Client: The target is a cellulose binding domain-containing protein from Streptomyces, possibly just one domain of it.

Target sequence: SSPSPSGAAPSRTARPSRTADPTPEPDPEPQGTSSGAAETPGADPPAACQVDYDVLNQWPEGYQAAVTVTTRHTLDGWRVAFTVPEGHRVTHMWDASVHQTGGRVTATAADYNAAVAAGGHLSFGFLTARQGSDTRAYDFTLNGRVCEVA

Starting binder: GPFSEKAFLASLSPGARERIKRIIRRMLRRGILHPRFTDEQMRFFEESGIAPADAVSFFKALRAQ

Co-folded model of the target and the binder:
Amino acid sequence: SSPSPSGAAPSRTARPSRTADPTPEPDPEPQGTSSGAAETPGADPPAACQVDYDVLNQWPEGYQAAVTVTTRHTLDGWRVAFTVPEGHRVTHMWDASVHQTGGRVTATAADYNAAVAAGGHLSFGFLTARQGSDTRAYDFTLNGRVCEVA
Amino acid sequence: GPFSEKAFLASLSPGARERIKRIIRRMLRRGILHPRFTDEQMRFFEESGIAPADAVSFFKALRAQ
């Protein structure tokens, strides 16, 4: 019947997201700033947001992913932008409204999830059509600020 | 085109219809926001002619109710 899924649903997780942040194998949790009481002049400030990108299902012609963003700051409205590989088309999104130009995708808050407390999180999910097996998403921003990928 | 729950369900055998309803309703009862289907469920979809995108759309449609 369906030519799509053939045991391909279990997909690997969000590993290919490269952030612009340095490559700390040791996971230096703070990148140097007042997150926790230390005052370290000259250190990079902590990221405004942290992203958990999870590929939930995949099949030959597409995949499903969820994005959870933890924010340092209170939000009243949000827009998350990220890049998908060339040729990937986001066909559905929920808990956010989608806009896509080329590989750049923007998820804009719905009315019911636009308010997020500092330290809280937001999430949305989407389906993407693509050829091949690539499921990466990368270069995440929240309201224009670069996020770390967890 | 927009997803039609009626058309989707009408396209399935009665057994497949009841099974996908049960799977999705259980997820909704548990408060799941983003469905993750097991390998066994994905095989069920393939054998029953259920596209994974339609299964997710059905989840979204039932969640909105």

Consultant: Every structure and every effect on binding here is computed from models of the complex, not measured.

Client: What does Leu33 to Arg do? This binder loop residue only grazes the target's Trp94 and Ser123.

Consultant: Predicted binding is weaker, and the mutant has no reliable placement on the target. A long, charged side chain may be a poor neighbor for that aromatic surface.

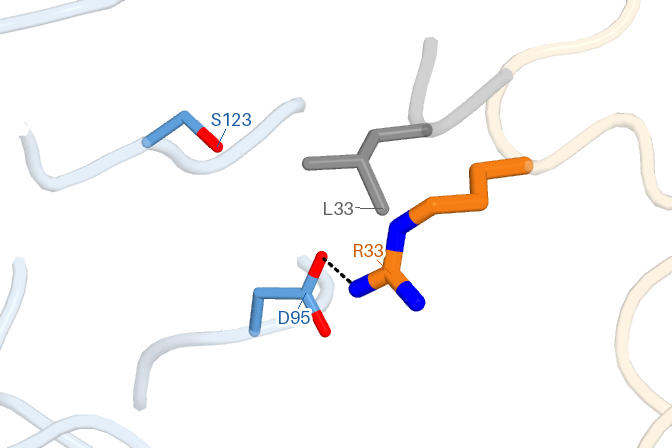
Leu33 to Arg near the target's Asp95 and Ser123, with the old side chain gray, the new one orange and target residues blue. Throughout, dashed lines are the polar contacts of just the one model drawn; the text goes by what most predictions agree on, which may be fewer bonds.

Client: And Phe37 to Asn? In the same loop, Phe37 makes a backbone hydrogen bond to the target's Asn57.

Consultant: It comes out behind in the prediction, with no dependable binding arrangement. Asn has the same backbone groups, so perhaps the lost ring helps hold the loop in shape.

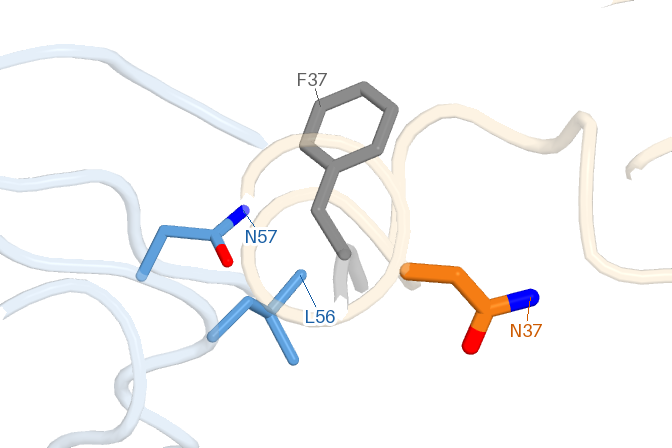
Phe37 to Asn, overlaid on the earlier pose, with the target's Leu56 and Asn57.

Client: What about Phe37 to Tyr, at that same backbone contact?

Consultant: The modelled interaction gets weaker here too, and the docking is uncertain. An aromatic ring alone is evidently not enough. The site may favor a fully nonpolar side chain, though the contacts do not show why.

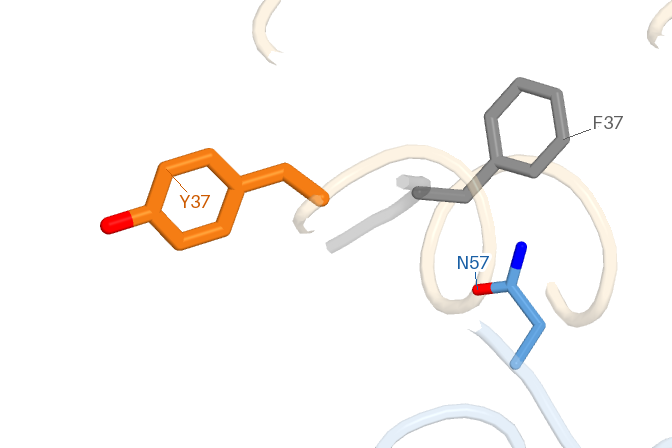
Phe37 to Tyr, overlaid on the earlier pose, beside the target's Asn57.

Client: The backbone of the binder's Pro35 hydrogen-bonds to the target's Asn57 and Gln64. How does Pro35 to Ser fare?

Consultant: It is predicted to destabilize the complex, leaving no trustworthy pose. Proline restricts the backbone, so serine probably loosens a loop that needs to present its hydrogen-bonding groups precisely.

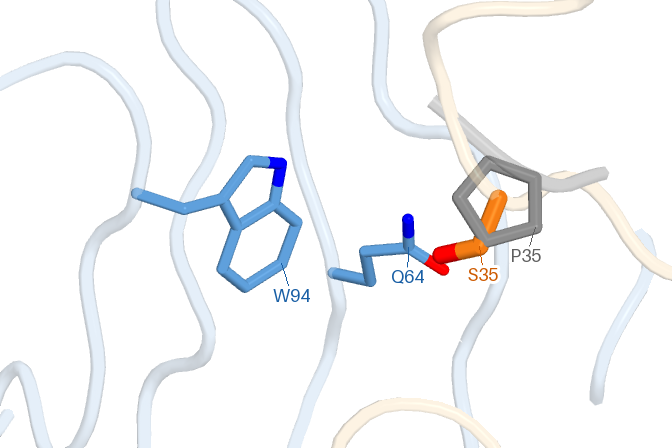
Pro35 to Ser, superimposed on the earlier pose, with the target's Gln64 and Trp94.

Client: In the binder's fourth helix, Ser57 just brushes the target's His92. What happens with Ser57 to Lys?

Consultant: That is expected to reduce affinity, and the model cannot place the mutant with confidence. A flexible, positively charged side chain may be hard to accommodate against the histidine.

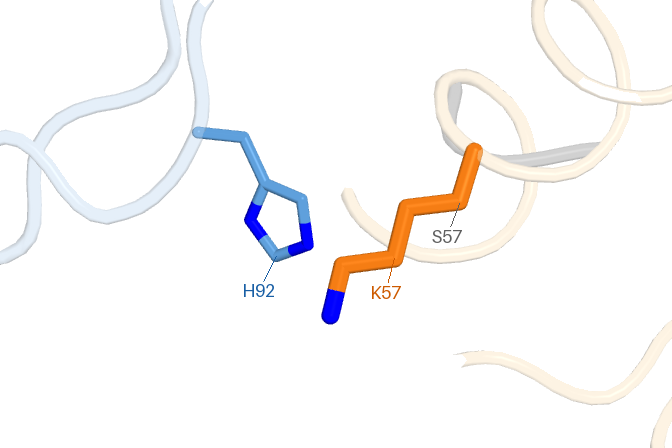
Ser57 to Lys, overlaid on the earlier pose, beside the target's His92.

Client: Glu46, in the binder's third helix, has no consistent contact with the target. What about Glu46 to Phe?

Consultant: The mutant falls behind in the prediction and has no well-defined docking. The contacts offer no explanation.

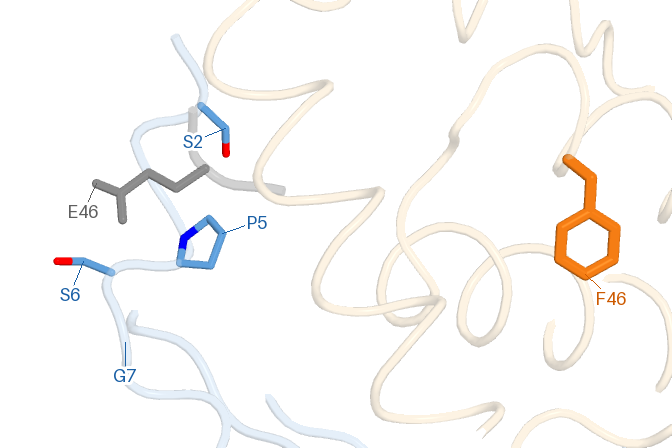
Glu46 to Phe, superimposed on the earlier pose, with the target's Ser2, Pro5, Ser6 and Gly7.

Client: And Val56 to Leu? This fourth-helix valine rests against the target's Gln64, Trp94 and Leu127.

Consultant: Predicted binding weakens, and the placement becomes unreliable. Both residues are hydrophobic, so shape is the likely issue: leucine reaches farther and may crowd a space that valine already fills.

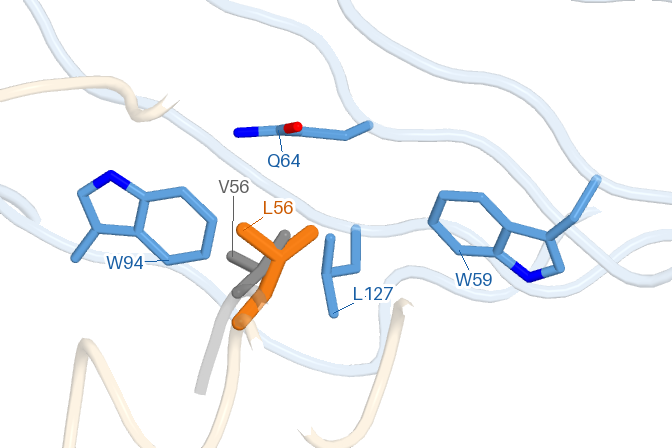
Val56 to Leu among the target's Trp59, Gln64, Trp94 and Leu127.

Client: Pro52, in the same helix, lies against the target's Trp59. What does Pro52 to Ser do?

Consultant: The modelled interaction gets weaker, with no convincing pose. A small polar side chain probably covers the tryptophan less well than proline's nonpolar ring.

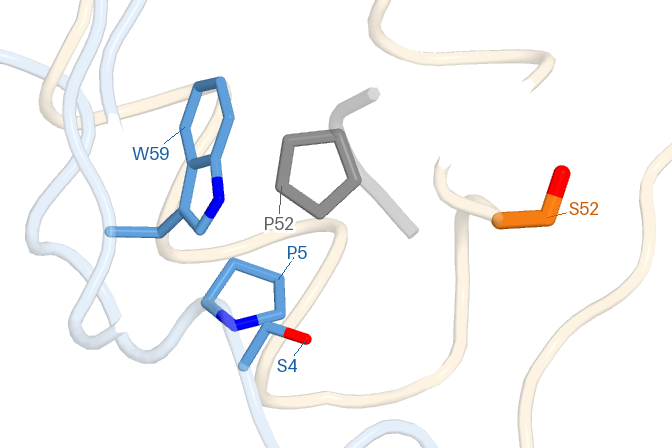
Pro52 to Ser, overlaid on the earlier pose, with the target's Ser4, Pro5 and Trp59.

Client: What about Arg36 to Leu? This binder loop arginine forms a salt bridge with the target's Asp54, leans on its Leu56 and hydrogen-bonds to that leucine's backbone.

Consultant: The substitution is expected to lower affinity, and the docking is again uncertain. Leucine can supply neither the charge nor the side-chain hydrogen bond, which likely accounts for the loss. The starting design remains the current lead.

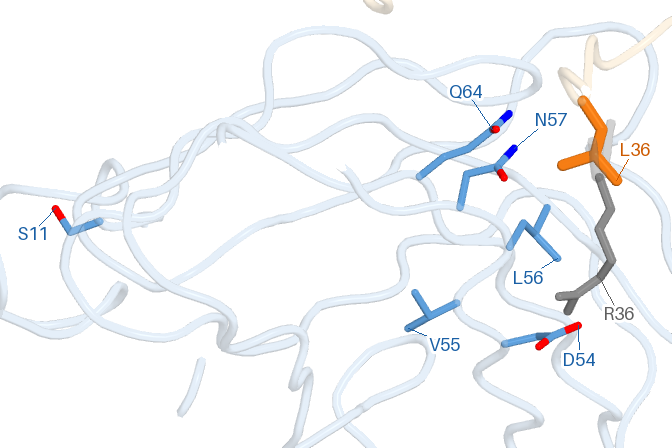
Arg36 to Leu, with the target's Asp54, Val55, Leu56 and Asn57 among the residues drawn.

Client: How about Ser57 to Ile, where the binder's serine makes only that glancing contact with the target's His92?

Consultant: Predicted binding is much stronger, and this mutant becomes the current lead. Ile57 nestles against the target's His92, Trp94 and Leu127, extending the patch that Val56 occupies. A compact hydrophobic side chain seems to fill space that serine leaves empty, without lysine's charge. The gain comes despite two lost hydrogen bonds, from the binder's His34 to Trp94 and from its Lys60 to the backbone of the target's Met93.

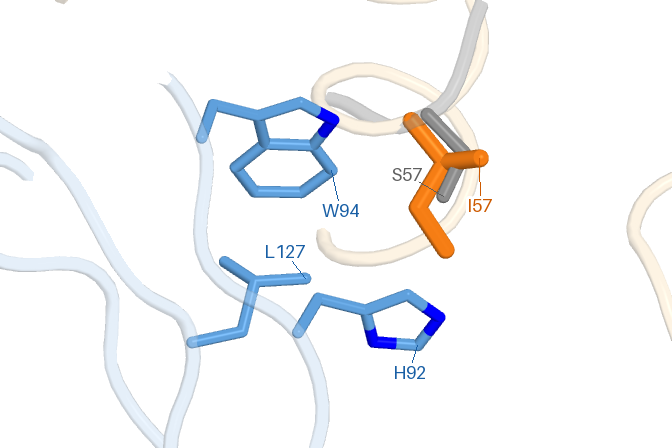
Ser57 to Ile beside the target's His92, Trp94 and Leu127.

Client: In the current lead, Arg36 pairs with the target's Asp54 and rests on its Leu56. What does Arg36 to Asn do?

Consultant: It comes out behind the current lead in the prediction. Asn36 still touches Leu56, but the salt bridge is gone, suggesting that a short, neutral polar group cannot stand in for the charge.

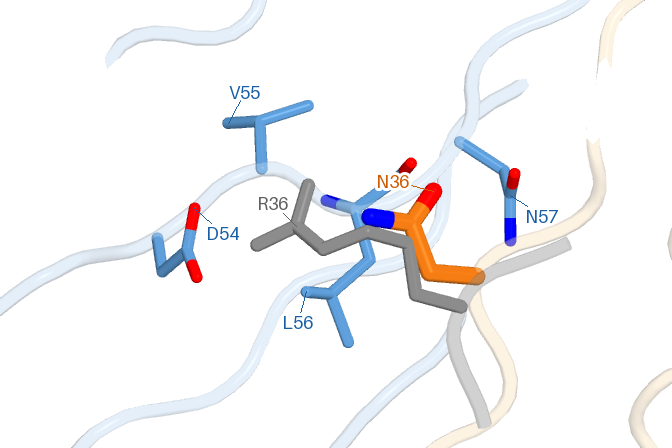
Arg36 to Asn with the target's Asp54, Val55, Leu56 and Asn57.

Client: And Arg36 to Trp, starting from those same two contacts?

Consultant: That is predicted to destabilize the complex greatly, and no credible pose remains. Tryptophan removes the charge and adds a rigid bulk that may not fit. Leu, Asn and Trp all lack the ability to form the salt bridge, which points to its importance.

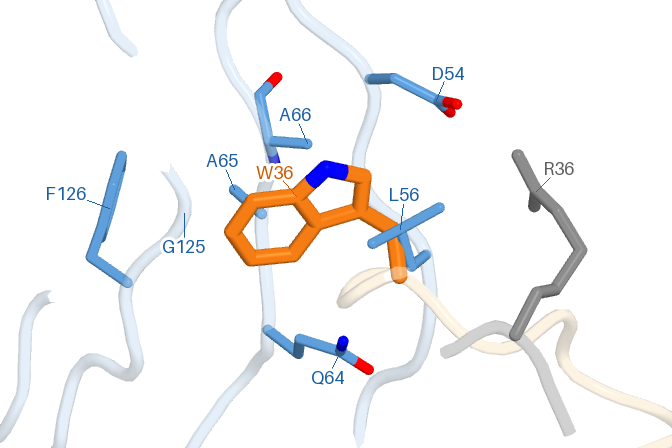
Arg36 to Trp, overlaid on the earlier pose, with target residues including Asp54, Leu56, Gln64 and Ala66.

Client: Lys60, in the binder's fourth helix, lies along the target's Trp94. What about Lys60 to Tyr?

Consultant: It is expected to enhance affinity, so the current lead now carries both Ile57 and Tyr60. The tyrosine also sits against Trp94, and its ring plausibly offers a broader, firmer surface than lysine's flexible chain. Elsewhere, the binder's Met42 gains a contact with the target's Asn57, which may contribute.

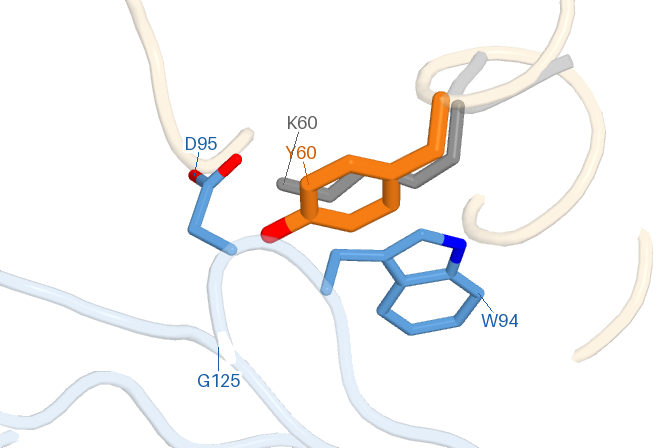
Lys60 to Tyr near the target's Trp94, Asp95 and Gly125.

Client: Farther along that helix, Arg63 forms a salt bridge with the target's Asp95. How does Arg63 to Tyr fare?

Consultant: The modelled interaction is weaker than the current lead's. The binder shifts, and Tyr63 merely skims the target's Thr13. The backbones of the binder's Pro35 and Phe37 regain hydrogen bonds to the target's Asn57, but these apparently do not make up for the lost charge pair.

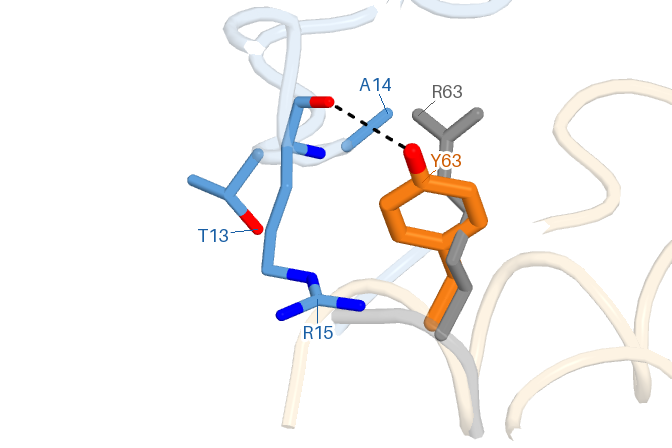
Arg63 to Tyr, with the old binder overlaid on the new pose, near the target's Thr13, Ala14 and Arg15.

Client: What about Ser4 to Asp? This loop residue near the binder's N-terminus makes no lasting contact with the target.

Consultant: Predicted binding is essentially unchanged, and the current lead stays. Asp4 does not engage the target either, so its charge probably has little to act on.

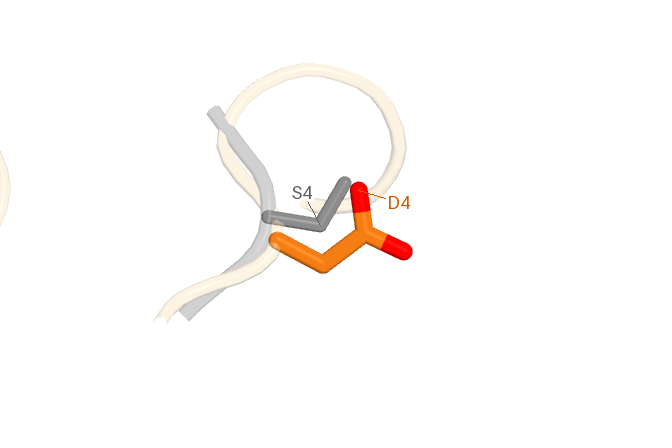
Ser4 to Asp, with no target residue close enough to draw.

Client: And Pro52 to Ile, where the binder's proline sits against the target's Trp59?

Consultant: It comes out about level in the prediction and is not carried forward. Ile52 keeps the Trp59 contact and also reaches the target's Asn57, while the binder's Met42 loses its own contact there, so the changes may cancel. Taken with the serine mutant, made on the starting design, this suggests that nonpolar surface matters more here than proline itself.

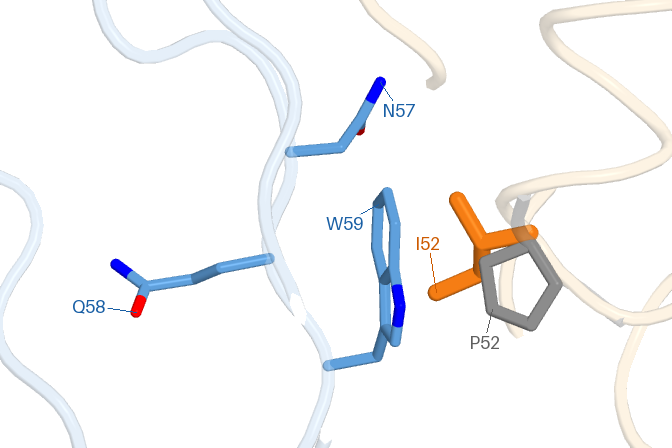
Pro52 to Ile, with the old binder overlaid on the new pose, beside the target's Asn57, Gln58 and Trp59.

Client: Which design is best overall?

Consultant: The one combining Ser57 to Ile with Lys60 to Tyr. Its predicted binding is far stronger than the starting design's, and its interface is modelled with confidence.

Final binder: GPFSEKAFLASLSPGARERIKRIIRRMLRRGILHPRFTDEQMRFFEESGIAPADAVIFFYALRAQ

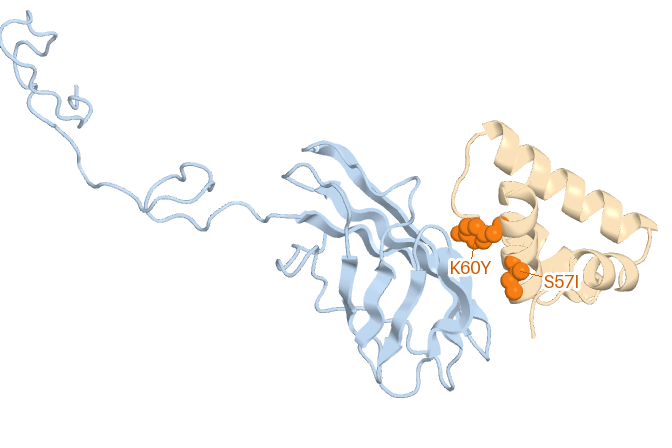
The whole final complex, with the target pale blue, the binder pale orange and the side chains that differ from the start as orange spheres.

Client: So what does this target want from a binder?

Consultant: The predictions favor close nonpolar packing on the target's strands, around His92, Trp94 and Leu127. On the binder, that means a compact valine at 56, a hydrophobic isoleucine at 57 and a tyrosine ring at 60, with proline or isoleucine at 52 to cover the target's Trp59. They also favor two arginines, Arg36 for the target's Asp54 and Arg63 for its Asp95.

In the binder's loop, His34 contacts the target's Ala66 and Phe124 and hydrogen-bonds to Ser123, while the Pro35 backbone bonds to Gln64. The binder's Met42 adds packing against the target's Asn57. Neither His34 nor Met42 is varied, so their side-chain preferences remain open.

The predictions argue against neutral replacements for either arginine, positive charge at binder positions 33 or 57, extra length at 56, serine at 35 or 52, and Asn or Tyr in place of Phe37. Many of those setbacks come from the starting design, where even a substitution away from the interface leaves the pose uncertain, so they may partly reflect a fragile starting complex.